# Exploring an antibody interface with an anti-sigma factor antagonist

The target is an anti-sigma factor antagonist from Planctomycetota: MPYSLSKHGAAVVAHLTGTVSGSDWVKLIDDLDELIGRGPSRVVLDLTDLESIDSSGLGSIVQLVSRCRMRGSAVGIANPNAFVTGVLEVTRLDQWIGVSKTVDQAIADVGMTS

The starting Fv, with heavy (HC) and light (LC) chains each numbered sequentially: VH: QVQLVQSGAEVKKPGASVKVSCKASGYTFDSRRIHWVRQAPGQGLEYMGWIAGDDGVTNYAQKFQGRVTMTRDTSISTVYMEVRRLRSDDTAVYYCATYLDGSEVWGQGTLVTVSS VL: DIVMTQSPSSLSASVGDRVTITCRASQNIYIFLHWYQHEPGKAPKLLIYAASNLQGGVTSRFSGSGSGTDFTLTISTLQPEDFATYYCLQAVNGQPTFGGGTKVDIK

The two are predicted to dock like this:
Amino acid sequence: MPYSLSKHGAAVVAHLTGTVSGSDWVKLIDDLDELIGRGPSRVVLDLTDLESIDSSGLGSIVQLVSRCRMRGSAVGIANPNAFVTGVLEVTRLDQWIGVSKTVDQAIADVGMTS
Amino acid sequence: QVQLVQSGAEVKKPGASVKVSCKASGYTFDSRRIHWVRQAPGQGLEYMGWIAGDDGVTNYAQKFQGRVTMTRDTSISTVYMEVRRLRSDDTAVYYCATYLDGSEVWGQGTLVTVSS
Amino acid sequence: DIVMTQSPSSLSASVGDRVTITCRASQNIYIFLHWYQHEPGKAPKLLIYAASNLQGGVTSRFSGSGSGTDFTLTISTLQPEDFATYYCLQAVNGQPTFGGGTKVDIK
């Protein structure tokens, strides 16, 4: 099980671990939808313990961001490692999604946007 | 405002190595990457890899694995890219680049000529 | 490696023309394709990121479209400063590769 969800006030934090595949991302998105419901919300992807991300995982992040923005919700990323940071840079996902060094900063940032 | 300033042109013989520097000014090294791209005369652009300025983690393109080494010196905000066992087809302009605050910043390019 | 095939390799056009350039990826790269402009003697310049997003400071004459394996760069009304070589770059999975380039020359 490569992720866990927790509520932090109005934000939901998804803590990702190890290597997450495309099917795990589908499960994560479905679980987030169920937890958040239909209203706007704030989502933080905590990448502190994520070792790597593949192309299907990147595609799933695009899907998540698109779903959240359709609801008026904000999404942020926290604390990726050096390799994942490099991937987010070359894909320009870091231009699409706010990236923060800490989970607390990411929670604050999504609370102040949208 | 970030600027990337590269070392000057180099002329090398086949079998030698070359080490190109890229100094960031207006920028304290962080988790952002310095990327390296080259272009041989009459050829297209070729991606080489990147190095993280703060912790020195590298990622090399497969073609260059084993011949390229990237290092950094955080005290002078400088990264280095070394190509070993130079061949004539390594003759190219080498660029460093970074992406910061929604903008791409490129070095001026370094011409490396490999000739006997 | 993911192979990027650009077409055409070169084209001649006049100021005011509409120009289209294509890239095809050897496998699904989702939207993770960027377009660069490169003039000899200058550094490459990012135009479009993630298939369709215009980079800040770039004129709206440039637009990008596509996803999956087929991508297009369009210059709506070619200007004198647009005569350059254009490259696509796939960035999926952290192993970027450039296409072969498309040189746009004055007719």

All structures and binding effects here are computed predictions, not laboratory measurements.

## 1. HC E104S

Is predicted complex formation favoured or disfavoured by HC E104S?

Strongly disfavoured. HC E104, in CDR-H3, forms a salt bridge with target R92. With serine, no reliable binding geometry emerges, suggesting that this arginine needs a negative partner.

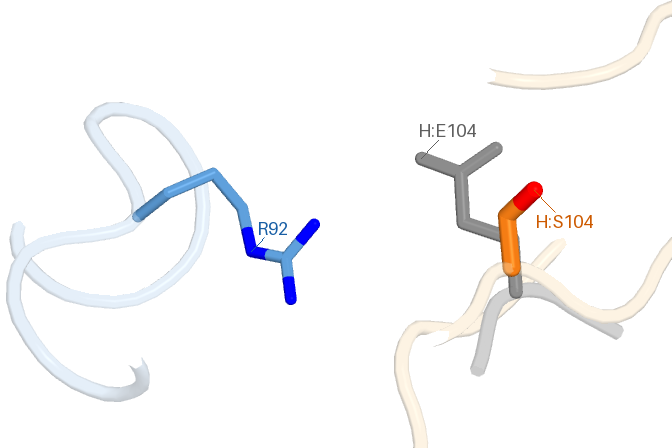
HC E104S beside target R92, with the old side chain gray, the new one orange and target residues blue. The close-ups each come from a single predicted structure, whose polar contacts are dashed; the text goes by what most predictions agree on, which may be fewer bonds.

## 2. LC H34N + Y49F

A quick check on LC H34N + Y49F: gain, loss or wash?

A large predicted loss. LC H34 hydrogen-bonds to the target's V90 backbone and lies against T91 and R92, while framework LC Y49 meets target R92 and Q95. The variant cannot be placed reliably, and either edit could be responsible.

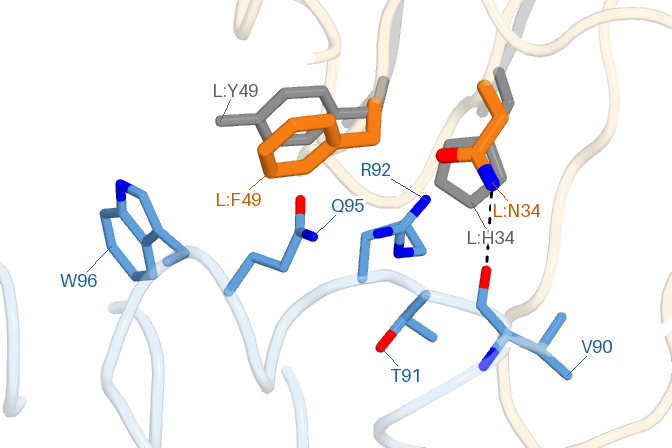
LC H34N + Y49F with target V90, T91, R92 and Q95.

## 3. HC Y99L

What affinity change is expected for HC Y99L?

None to speak of. The CDR-H3 tyrosine rests against target R92 and Q95, hydrogen-bonding to the latter. Leucine contacts target E89 and R92, so the ring and hydrogen bond appear dispensable. The starting design stays.

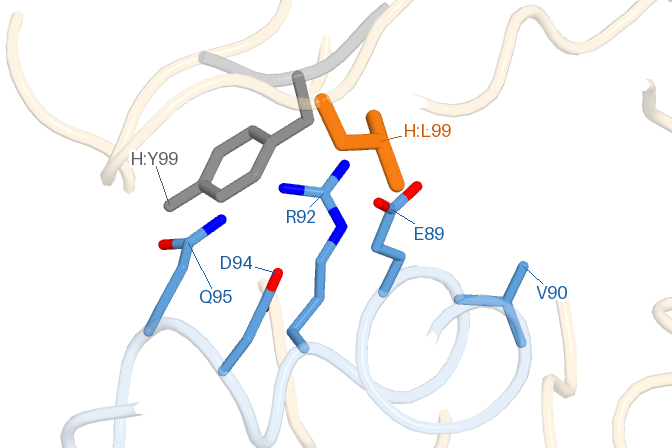
HC Y99L with target E89, R92 and Q95.

## 4. LC Y30L

Does LC Y30L undermine the best design so far?

No, predicted binding keeps pace, though the edit is not kept. The CDR-L1 tyrosine covers target S55, S56 and G59, whereas leucine only grazes S55 and G59. HC R33's backbone hydrogen bond to target E89 and LC V92's contact with target S55 also disappear, apparently at little cost.

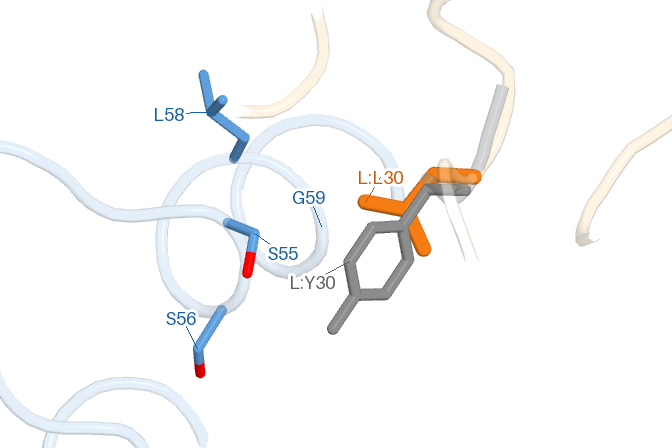
LC Y30L with target S55, S56 and G59.

## 5. HC Y99D

Is predicted binding diminished in the HC Y99D variant?

Yes, severely. The tyrosine's contacts with target R92 and Q95 give way to an uncertain complex. Since leucine is tolerated, this position probably needs nonpolar bulk, which a short, charged aspartate lacks.

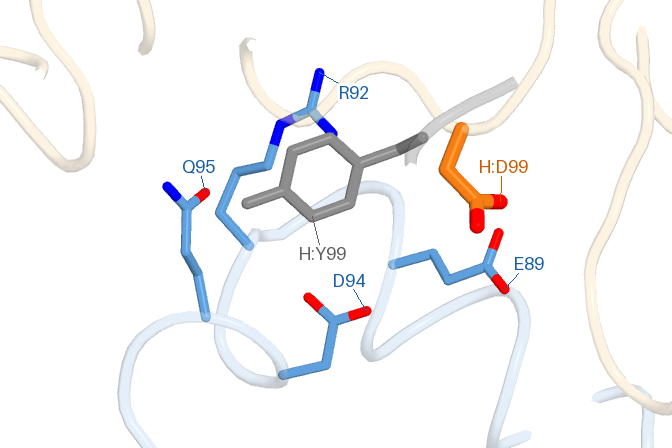
HC Y99D, overlaid on the earlier design's pose, with target E89, R92, D94 and Q95.

## 6. HC S31D

Does HC S31D favour or disfavour the modelled complex?

It favours it, and is carried forward. The CDR-H1 serine only brushes target T85 and E89. Aspartate forms a salt bridge with target K101, plausibly putting an underused position to work.

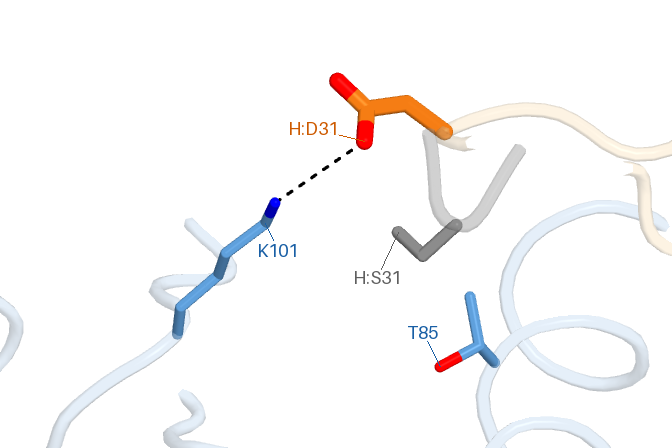
HC S31D with target T85 and K101.

## 7. HC D101K

Is HC D101K a gain, a loss or a wash?

A predicted gain, and it is kept. Neither side chain holds a steady target contact from this CDR-H3 position here, so the contacts do not explain why reversing the charge helps.

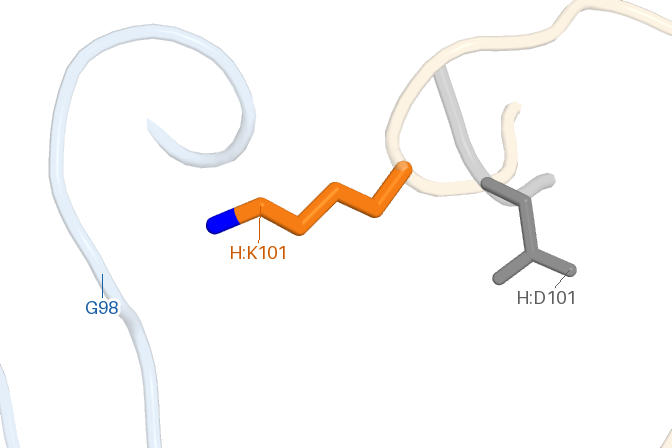
HC D101K with target G98.

## 8. HC L100H + LC H34M

How is affinity expected to change with HC L100H + LC H34M?

It drops sharply. HC position 100 loses its faint contact with target Q95. LC M34 still meets target T91 and R92 but cannot reproduce histidine's hydrogen bond to the V90 backbone. Despite gains elsewhere, HC D31, R32 and R33 lose salt bridges to target K101, D94 and E89, respectively. Neither edit's effect is isolated.

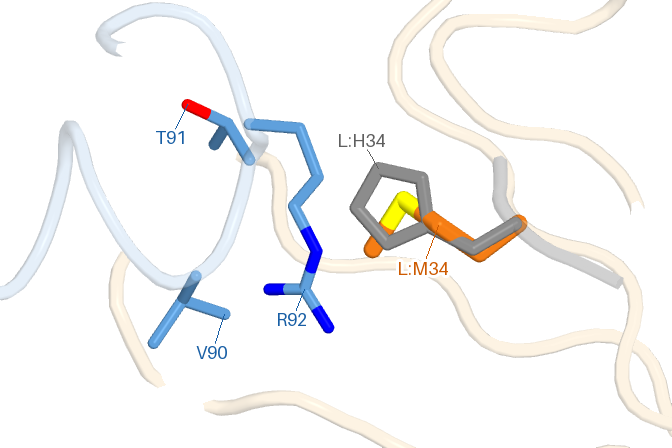
LC H34M with target V90, T91 and R92.

## 9. HC R32H + A52S + LC V92F

Does HC R32H + A52S + LC V92F undermine the best design so far?

Yes, predicted binding is far weaker. HC position 32 loses its salt bridge to target D94, and neighbouring HC R33 loses hydrogen bonds to target A82 and E89 and contact with G86. HC S52 skims target A82 and LC F92 meets target S55, like their predecessors. No single edit can be blamed.

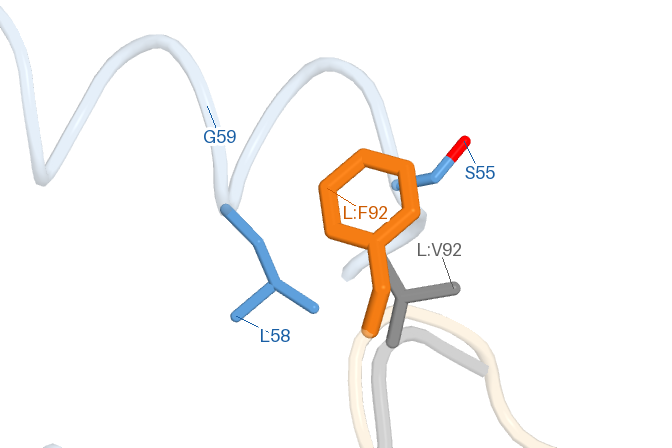
LC V92F with target S55, L58 and G59.

## 10. HC R32H + LC V92M + P96R

Is modelled binding diminished by HC R32H + LC V92M + P96R?

Yes, greatly. The original residues engage target D94, S55 and V90, respectively, while the variant yields no dependable complex. A bulky, charged arginine may suit nonpolar target V90 poorly, though that edit is not tested alone.

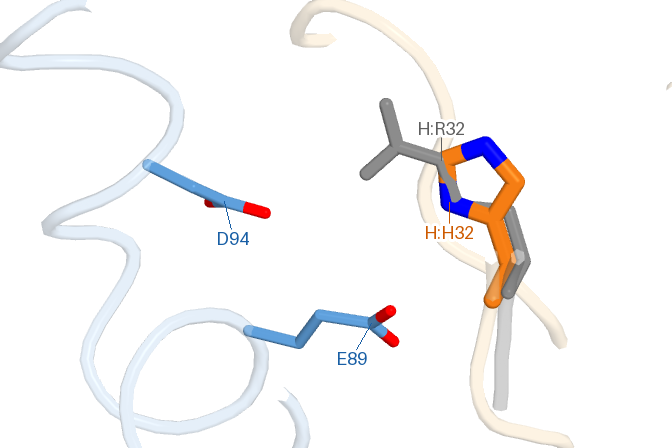
HC R32H, overlaid on the earlier design's pose, with target E89 and D94.

## 11. HC R33A + D54S + Y99L

Is predicted complex formation favoured or disfavoured by HC R33A + D54S + Y99L?

Favoured, and all three edits are kept. Alanine gives up arginine's contacts with target A82, T85 and G86 and its salt bridge to E89, but retains the backbone hydrogen bond to E89. HC position 54 still skims target A82. HC L99 keeps target R92 while losing E89, and HC G102 gains a backbone hydrogen bond to target Q95. The long arginine seems unnecessary, but credit belongs to the set.

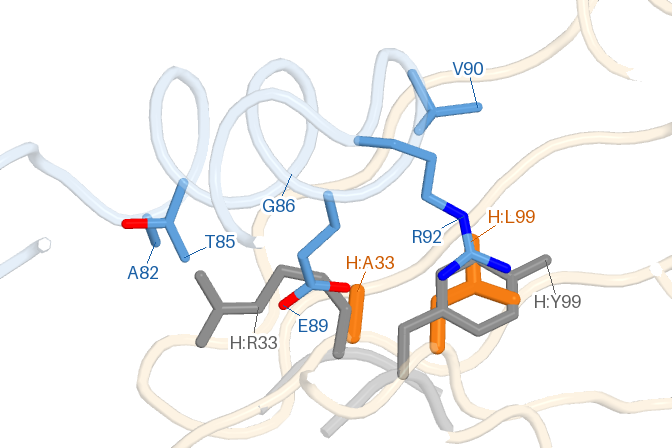
HC R33A + Y99L with target A82, T85, G86, E89 and R92.

## 12. HC E104D + LC V92F

Gain, loss or wash for HC E104D + LC V92F?

A predicted gain, and both are carried forward. The shorter acid preserves the salt bridge to target R92, while phenylalanine reaches target L58 as well as S55. HC H35 and Y47 now meet target V90, and LC Y49 meets target W96, although HC G102 releases target Q95 and LC Y30 releases target S55. Broader hydrophobic packing may explain the pair's benefit.

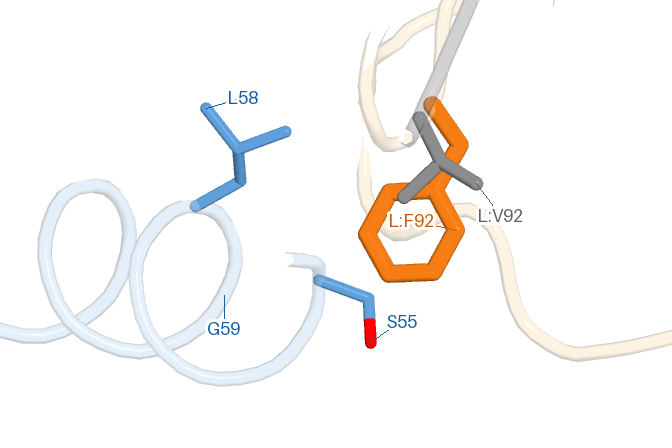
LC V92F with target S55, L58 and G59.

## 13. HC D31N + D104R

What is the expected affinity change for HC D31N + D104R?

A large decrease. These aspartates pair with target K101 and R92, respectively. With one charge removed and the other reversed, no trustworthy arrangement remains. Repulsion from target R92 is a likely contributor, consistent with HC E104S.

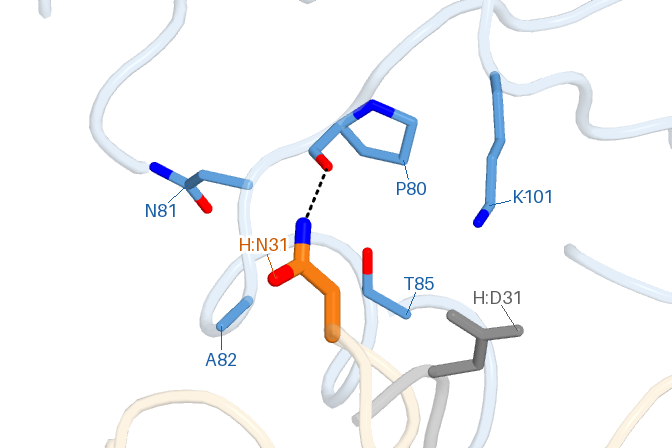
HC D31N with target A82, T85 and K101.

## 14. HC H35V + W50N + LC H34D

Does HC H35V + W50N + LC H34D undermine what the best design so far does well?

Yes, predicted binding falls steeply. HC position 35 loses its hydrogen bond to target E89 and contact with V90. HC W50 covers target F83 and G86, whereas asparagine only grazes V90. LC D34 gains a salt bridge to target R92 but loses the V90 backbone bond and T91 contact. HC Y47 and V57 also disengage. The new charge pair apparently cannot offset these combined losses.

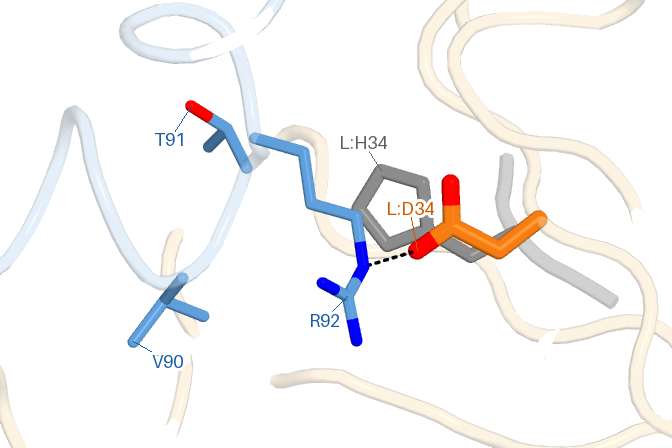
LC H34D with target V90, T91 and R92.

## 15. HC R32H

Is predicted binding diminished in the HC R32H variant?

No, it is essentially undiminished. Salt bridges to target E89 and D94 give way to a hydrogen bond with E89. HC L99 gains contact with target E89, while HC N59 leaves target F83. These bridges seem dispensable here, though arginine stays.

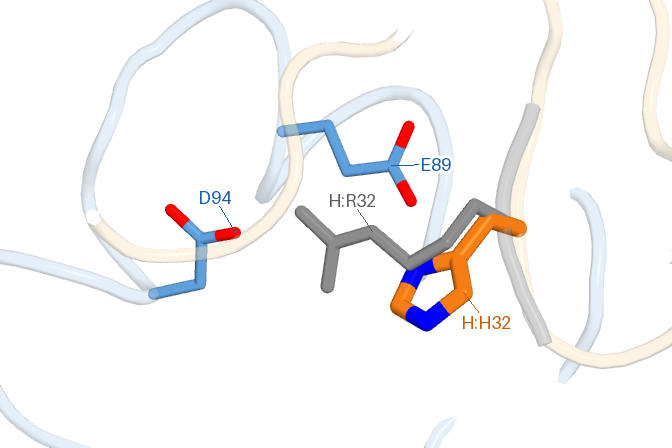
HC R32H with target E89 and D94.

## 16. HC R32H + A52S

Is the modelled complex favoured or disfavoured by HC R32H + A52S?

Neither, and the pair is not kept. Histidine again trades the salt bridges for a hydrogen bond to target E89, and serine, like alanine, hardly reaches target A82. Every edit from variant 9 is thus tolerated in another setting, suggesting that context matters.

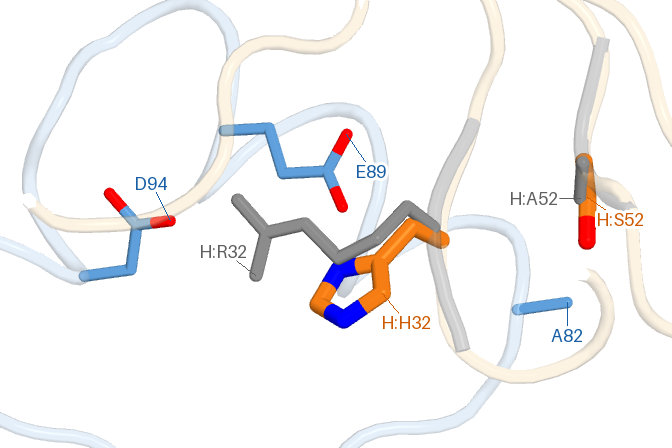
HC R32H + A52S with target A82, E89 and D94.

## 17. LC Y30L

A quick check on LC Y30L in this background: gain, loss or wash?

A predicted wash, so tyrosine stays. It now rests only on target G59, which leucine merely brushes. As in variant 4, the ring appears to contribute little.

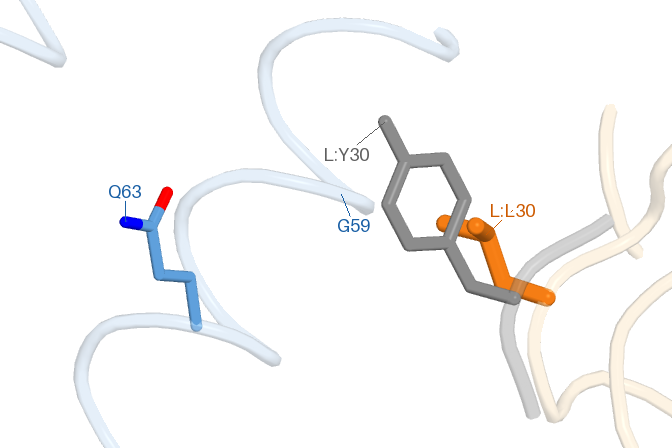
LC Y30L with target G59 and Q63.

## The resulting design

Variant 12 is the overall best, with far better predicted binding than the start. It carries HC S31D + R33A + D54S + Y99L + D101K + E104D and LC V92F.

Its sequence: VH: QVQLVQSGAEVKKPGASVKVSCKASGYTFDDRAIHWVRQAPGQGLEYMGWIAGSDGVTNYAQKFQGRVTMTRDTSISTVYMEVRRLRSDDTAVYYCATLLKGSDVWGQGTLVTVSS VL: DIVMTQSPSSLSASVGDRVTITCRASQNIYIFLHWYQHEPGKAPKLLIYAASNLQGGVTSRFSGSGSGTDFTLTISTLQPEDFATYYCLQAFNGQPTFGGGTKVDIK

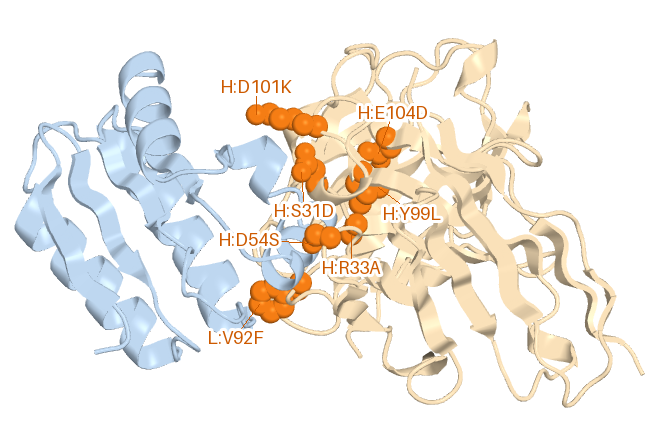
The whole final complex, with the target pale blue, the binder pale orange and side chains differing from the start as orange spheres.

## What this target wants

The predictions favour surrounding target R92 with an acid at HC 104 and leucine or tyrosine at HC 99, alongside LC Y36 and Y49. They also favour keeping LC H34, which hydrogen-bonds to the target's V90 backbone, although its replacements are only tested in combinations.

Along the target's helices, the favoured design uses aromatic side chains: HC W50 on target F83, HC H35 and Y47 on target V90, and LC F32 and F92 on target L58. An aspartate at HC 31, facing target K101, improves predicted binding, as does lysine at HC 101, for less clear reasons. LC 30 and HC 32 allow some variation, and HC 33 can be small.

The predictions argue against removing the acid at HC 104 or putting aspartate at HC 99. More tentatively, they discourage arginine at LC 96 and replacing HC H35, HC W50 or LC H34.